# Editing a minibinder against Mesorhizobium IalB

The target is the invasion protein IalB from Mesorhizobium.

Target sequence: MTTNNSAGRRVLAWAIVGAAMLAAHSARADTISEVVGDWTASVEDVNTGQDQRKTCTATASAKDPDDTAWTLKVSISDGDVLPPEAYPAVTVSAEKGDFPEGEGIPAVFDVDGTKVEVTVLGEVTDTGHQWVMENDNDTSQALFAAMNDADAVTFELQDSPVASLPVGGFDDAYRQLGEWCGFPTDDVAPAE

Starting binder: QERRSKRERMERLIARLPNIEDEEFRERMRQAYEEMRARDPDGSEADLQYLQRLYVRRRAREQ

Folding the sequences together gives this model.
């Protein structure tokens, strides 16, 4: 008997949100985002001072037991060398410091028990720490192929697991990046 | 907590270029950074990520 009131209130809420959406639409958002499984896929037109550059990113996120935010990001720009000649960059970020900086740091992506050994470039950021994967195309393909059917990835630094992130739906997220930034995806995420 | 700006992170990345054996690549990357700095002295995340991808890809190829 009370469901009609809920529907009416939702209509009024949409009208208010509609005004806010018109303001955001007037700003001509340079970013489009879509939730794909455990990933947020986005495309952004970024002004680099020289040219506008389209950047495509898929981000998976989790909190560790200390309530620290961790992200796993897969990113590529339309000015990069594209697959299959080079693959999107892989970056792990944490809102936590106290990690060593440097290049060549041993790390592992443990994808539901499939271990992909890498080295990373670790650095302090304005919000904590990040690690950029340093490995070649074959290692990138191995990581991405393992993630296609995976539920989770555990990131290990120097033999110590430091974060686990849900990664369900990576194949769909990767295809979305290929659509937005214009690269073939069948070598990682074959169409069905 | 230690913090670094985007400009500082770009500077630190460029300071790693002596680890790259390819002299032509080092010069191209320095020049790209100088052009980026001239256009945006504070630095941008997109430029930083672009330089990081170039650097780590080259490092992996040389190792």

All structures and binding effects described here are computed predictions, not experimental measurements.

## 1. A46E + R53S

This mutant is predicted to be tolerated, ranking about level with the starting design, which remains the baseline. In helix 3, binder Arg53 hydrogen-bonds to target Ser77, forms a salt bridge with target Asp80 and rests against target Ala89. Serine gives up all of this, and the binder's new Glu46 sits near the like-charged target Glu44. Binder Arg39 gains contact with target Thr48, but the contacts do not really explain why the losses cost so little.

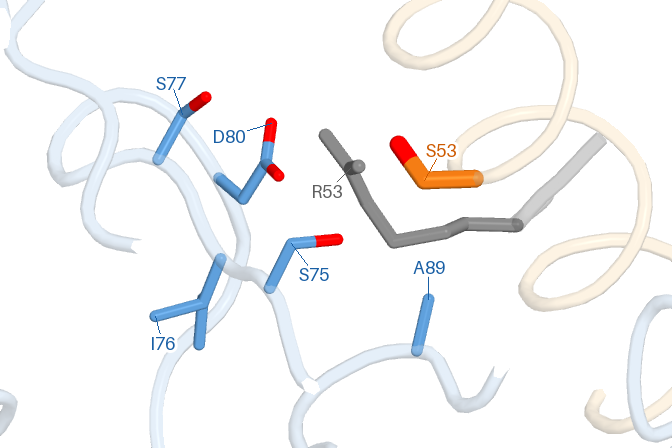
R53S near target Ser77, Asp80 and Ala89, with the old side chain in gray, the new one in orange and target residues in blue. In every panel, a dashed line is a polar contact in that particular model; the description keeps to bonds found in a majority of the models.

## 2. L13K + Y55L

The modelled interface deteriorates sharply, and the mutant cannot be placed reliably on the target. Binder Tyr55 lies against target Glu103 and hydrogen-bonds to it, a bond leucine's side chain cannot make. Binder Leu13, in helix 1, only grazes target Leu121, but lysine would bring a charge to that greasy spot. Either edit could be responsible.

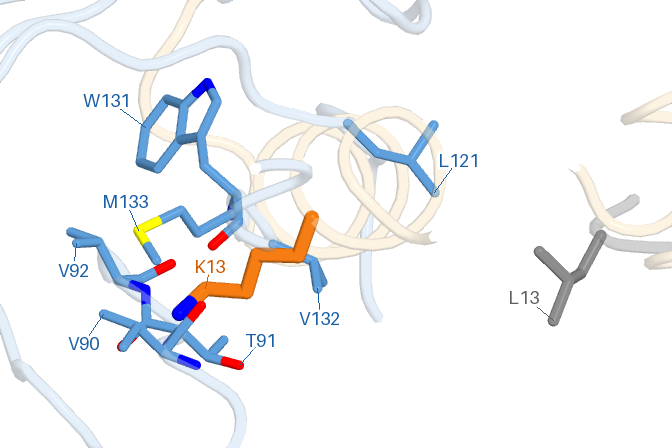
L13K overlaid on the baseline pose, near target Leu121, Val132 and Met133.

## 3. R39Y + R59M + A60K

Predicted affinity falls steeply, with no dependable binding mode. Methionine cannot keep binder Arg59's salt bridge to target Glu103, and lysine may crowd the spot where binder Ala60 meets target Asn135 and Asp136. Binder Arg39, in helix 2, has only a marginal contact with target Thr48 to lose.

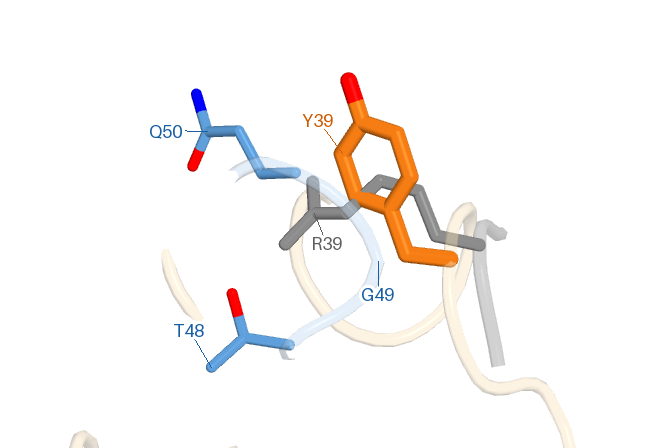
R39Y overlaid on the baseline pose, beside target Thr48, Gly49 and Gln50.

## 4. R4L + R9Q + Y50H

This mutant ranks far lower than the baseline. Binder Leu4 keeps the backbone hydrogen bonds to target Thr125 and Asp126, but loses arginine's salt bridge to target Glu101 and its contact with target Val124. Binder Gln9 still touches target Thr125 but no longer pairs with target Glu123. Binder His50 leans on the target's Arg53, as tyrosine did.

New salt bridges elsewhere, including binder Arg16 to target Glu123, do not compensate. Removing positive charge from such an acidic surface is the likely problem.

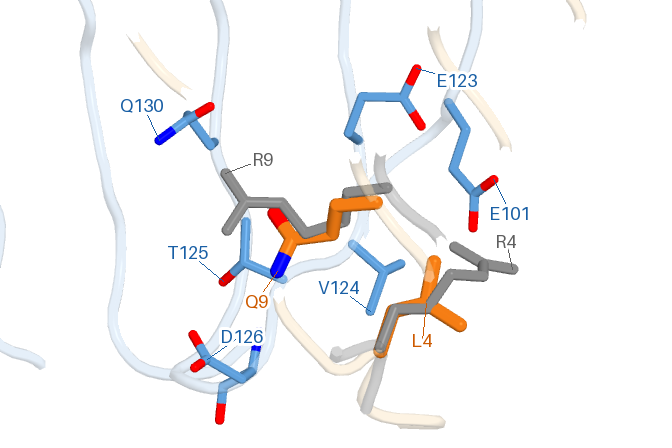
R4L and R9Q beside target Glu101, Glu123, Val124, Thr125 and Asp126.

## 5. R3L + A46W

The pair is predicted to be severely damaging, leaving the binder's position uncertain. Binder Arg3, in the N-terminal loop, lies against target Asp126, whose charge suits arginine better than leucine. Binder Ala46 only brushes the target's Arg53, and tryptophan may be too bulky there.

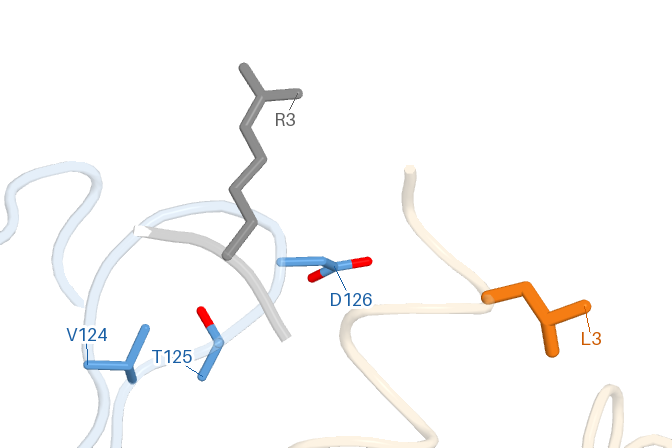
R3L overlaid on the baseline pose, near target Val124, Thr125 and Asp126.

## 6. R3L + R16D

Here the edits are predicted to weaken binding greatly, and no trustworthy complex emerges. Binder Arg16 reaches from helix 1 to form a salt bridge with target Glu103 while lying against target Leu121. Aspartate is much shorter and would repel that glutamate. R3L is shared with the previous mutant and could also contribute, but it is not tested alone.

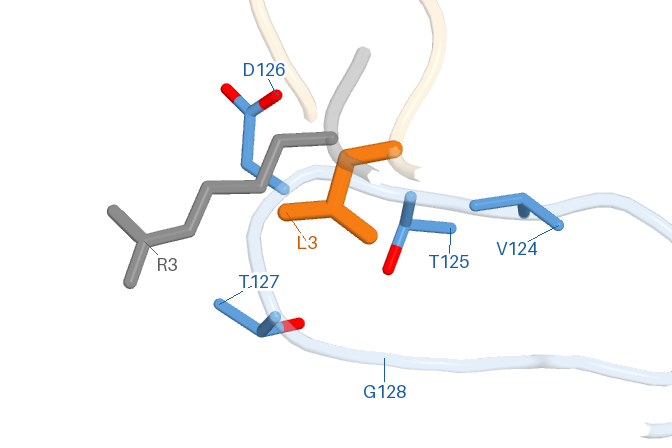
R3L beside target Thr125, Asp126 and Thr127.

## 7. A46G + A60P

Predicted affinity falls plainly. Binder Pro60 loses alanine's contact with target Asn135 and Asp136, while binder Gly46 hardly reaches the target. Binder Arg58 gains a salt bridge to target Glu103, but binder Asn19 loses its hydrogen bond there, and binder Arg4 and Arg16 lose hydrophobic contacts. Glycine and proline both tend to destabilize helices, so helix 3 may be disturbed.

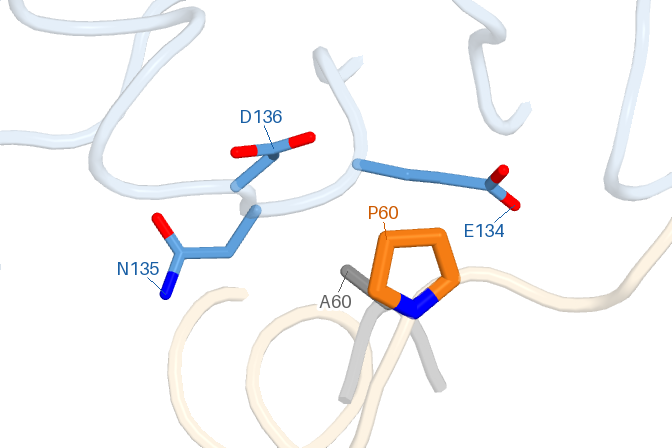
A60P next to target Glu134, Asn135 and Asp136.

## 8. Y50H + R58Q

The modelled interface improves, and this mutant becomes the baseline. Where binder Tyr50 leaned on the target's Arg53, histidine hydrogen-bonds to target Asp80. The binder's own Arg53 trades its bond to target Ser77 for bonds to the backbone of target Val81 and Tyr87. Binder position 58 has no lasting target contact before or after.

The histidine bond is a plausible source of the gain, though R58Q may contribute. The result also points to the arginine losses, more than Y50H, as the trouble in mutant 4.

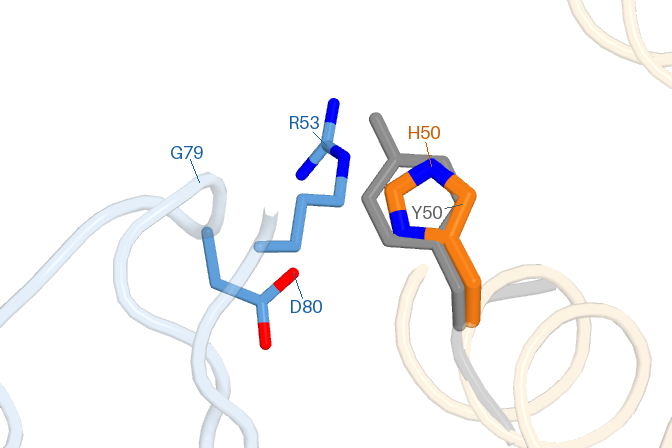
Y50H with target Arg53, Gly79 and Asp80.

## 9. E45Q + Q49E + A60G

These edits are predicted to strengthen binding, and all three pass into the baseline. The binder's negative charge effectively moves one turn along helix 3. Its Glu45 only skimmed target Lys73, whereas its new Glu49 forms a salt bridge with that lysine, and Gln45 stays clear of the target.

Binder Gly60 makes less contact with target Asn135 than alanine did, and binder Arg53 loses its recently gained backbone bonds. The better-placed charge is the simplest explanation for the gain, although no edit is isolated.

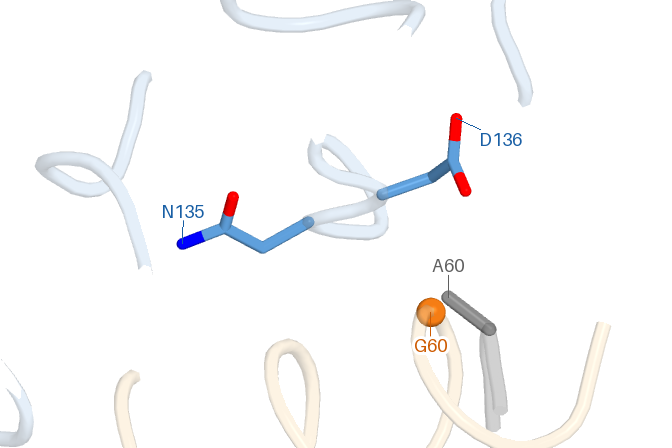
A60G beside target Asn135 and Asp136.

## 10. Y55H + G60H

The mutant ranks well below the baseline, by a large margin. Binder His55 keeps tyrosine's hydrogen bond to target Glu103, and binder His60 adds contact with target Asp136. However, binder Asn19 loses its hold on target Glu103, and binder Arg16 slips off target Leu121. A smaller ring at 55 or extra bulk at 60 may unsettle these neighboring contacts.

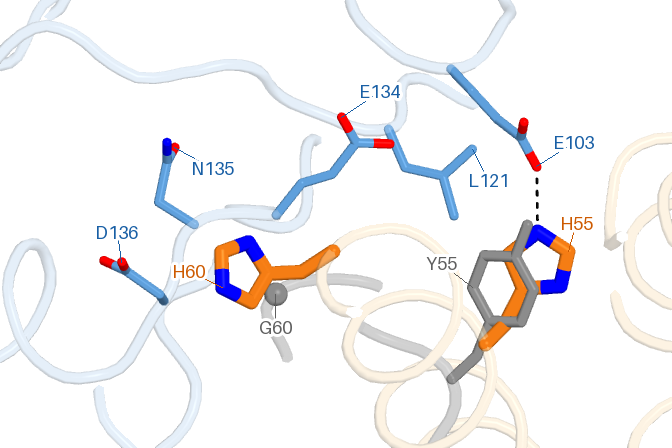
G60H and Y55H with target Glu103, Leu121, Glu134 and Asp136.

## 11. M29F + Q52T

Predicted affinity rises, and both edits join the baseline. Binder Gln52 hydrogen-bonded to target Glu123 and Gln130, while the shorter, branched threonine sits against target Val132 instead. A compact hydrophobic contact may be worth more here than flexible polar bonds. Binder position 29, in helix 2, has no persistent target contact as either residue, so any benefit from phenylalanine probably comes through the binder's fold.

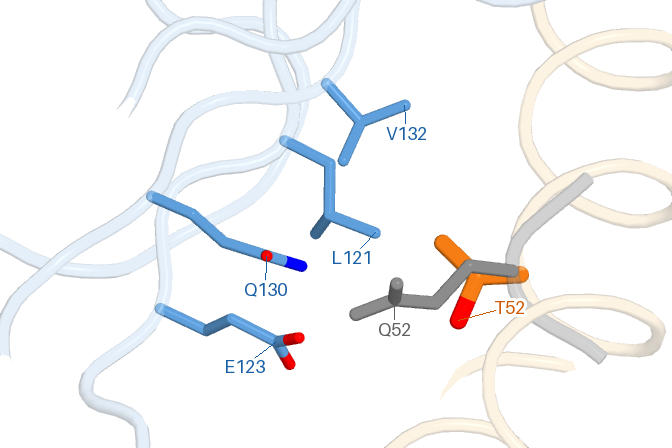
Q52T among target Leu121, Glu123, Gln130 and Val132.

## 12. A32L + A46E

This combination is predicted to be highly damaging, and the binder finds no convincing placement. Binder Ala32, in helix 2, does not engage the target, and binder Ala46 only grazes target Val46 and Thr48. Lost contacts therefore explain little. Since mutant 1 tolerated A46E, suspicion leans toward leucine crowding the binder's own helices.

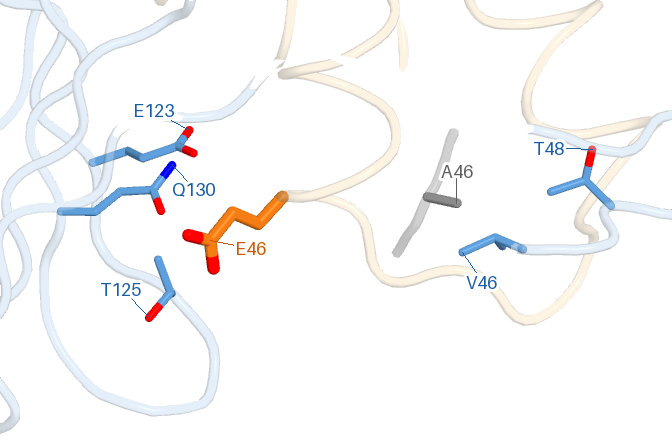
A46E overlaid on the baseline pose, near target Val46 and Thr48.

## 13. R7L + A46E

Predicted affinity is essentially unchanged, and the baseline stays. Binder position 7, in helix 1, makes no regular target contact as arginine or leucine. Binder Glu46 gains contact with target Val46 but again approaches the negative target Glu44, and the two effects may cancel. Binder Arg16 loses contact with target Gly102, and binder Arg53 loses the bond to target Ser77 that it had recovered, at no evident net cost.

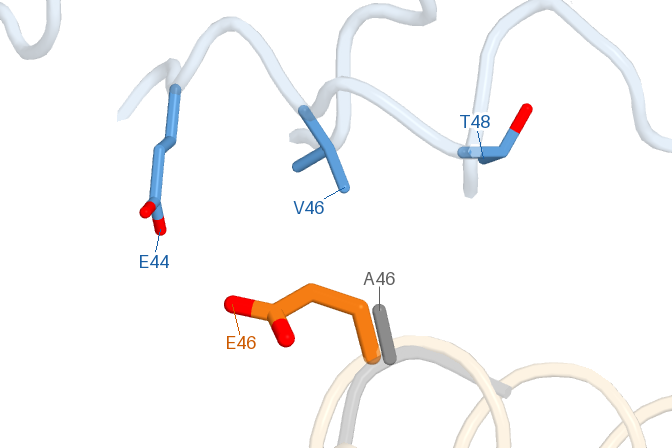
A46E with target Glu44, Val46 and Thr48.

## 14. Q1N + Q63L

Editing both termini makes the modelled interface deteriorate markedly, and the binder shifts position. In the baseline, binder Gln1 touches target Val124 and hydrogen-bonds to target His129, while binder Gln63 hydrogen-bonds to target Thr119 and Glu134. Neither replacement holds on to the target. Asparagine may be too short, and leucine has no polar group to offer.

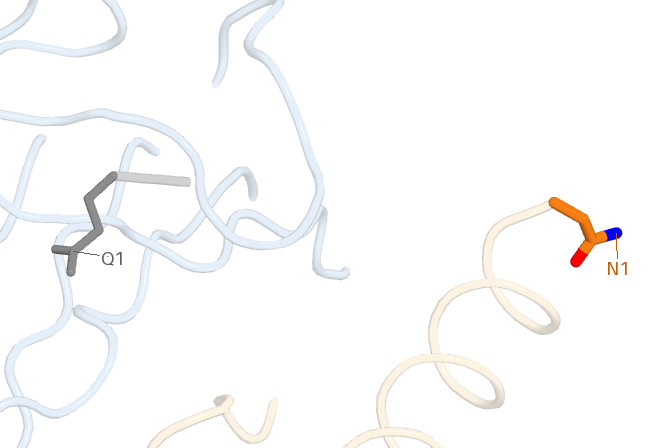
Q1N with the earlier binder overlaid on the mutant's pose, where no target residue is near enough to draw.

## 15. Y55M + R59L

The mutant ranks far lower, with no credible docked arrangement. Binder Arg59 by now lies against both target Glu103 and Glu134 and forms salt bridges with them, while binder Tyr55 hydrogen-bonds to the former. Hydrophobic replacements would leave these carboxylates short of partners, a reading that also fits mutants 2 and 3.

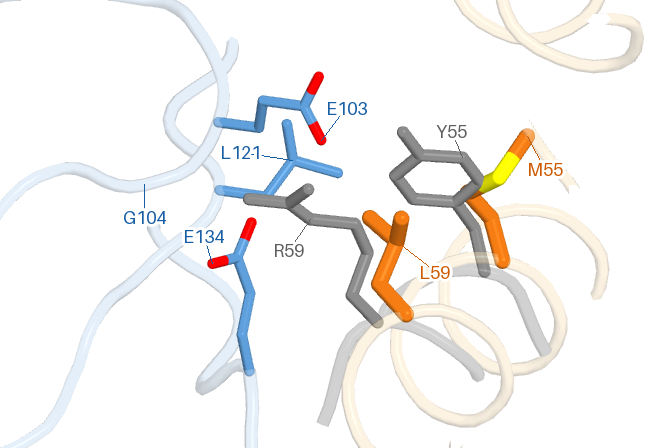
R59L and Y55M near target Glu103, Leu121 and Glu134.

## 16. Q1E + R9I

These two edits are predicted to weaken binding drastically, and the complex is left poorly defined. Isoleucine cannot reproduce binder Arg9's salt bridge to target Glu123. Glutamate replaces binder Gln1, the partner of target His129, and adds negative charge near an already acidic surface. As in mutant 4, the loss of Arg9 is a suspect but does not come alone.

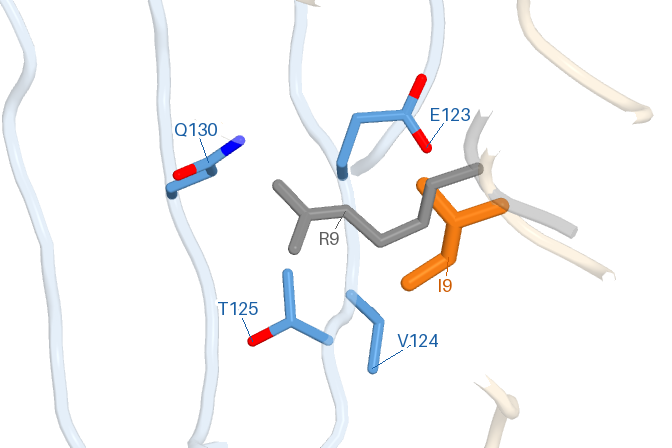
R9I beside target Glu123, Thr125 and Gln130.

## 17. R7L + E35R + A46E

Predicted affinity drops sharply, and the binder has no reliable position. This mutant differs from the tolerated mutant 13 only by E35R, so that edit accounts for the drop in this background. Binder Glu35, in helix 2, has no stable target contact, and the interface offers no direct explanation. Reversing its charge may upset electrostatics within the arginine-rich binder.

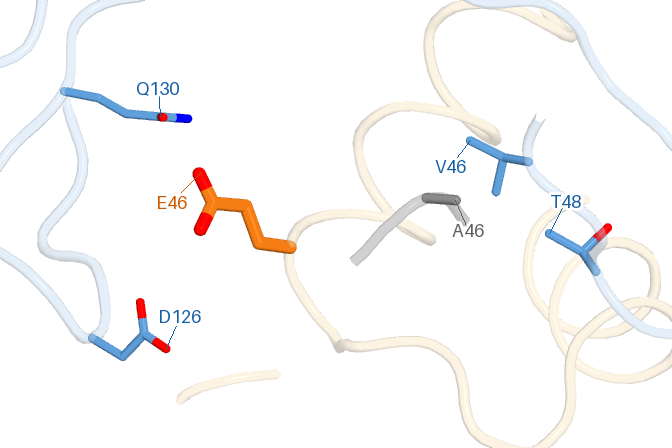
A46E overlaid on the baseline pose, with target Val46, Thr48, Asp126 and Gln130.

## What the predictions favor

The best design is mutant 11, which carries M29F + E45Q + Q49E + Y50H + Q52T + R58Q + A60G. It ranks far higher than the start, and its interface is predicted with confidence.

Final binder: QERRSKRERMERLIARLPNIEDEEFRERFRQAYEEMRARDPDGSQADLEHLTRLYVRQRGREQ

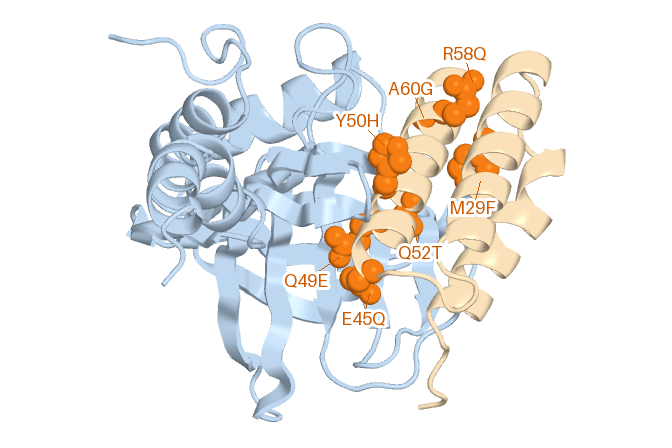
The final complex, with the target in pale blue, the binder in pale orange and side chains that differ from the start as orange spheres.

The predictions favor long, positive side chains facing the target's glutamates. Binder Arg4 and Arg12 pair with target Glu101, binder Arg9 with target Glu123, binder Arg16 with target Glu103, and binder Arg59 with target Glu103 and Glu134. Target Glu103 is a hub that also takes hydrogen bonds from binder Asn19 and Tyr55. Every mutant replacing binder Arg4, Arg9, Arg16, Tyr55 or Arg59 ranks far lower, though always with other edits present.

Along helix 3, the favored pattern is glutamate at 49 for target Lys73, histidine at 50 for target Asp80, and compact Thr52 and Val56 against the hydrophobic patch around target Val132. Binder Arg53 also pairs with target Asp80, although it appears replaceable in the starting design. Small residues fare best at 60, and glutamines at both termini supply hydrogen bonds.

The predictions argue against stripping charge or hydrogen-bond donors from the face that meets the target's acids, and against proline or bulk at position 60. They also counsel care in helix 2, where reversing the charge of binder Glu35 is predicted to be damaging even though that residue does not engage the target.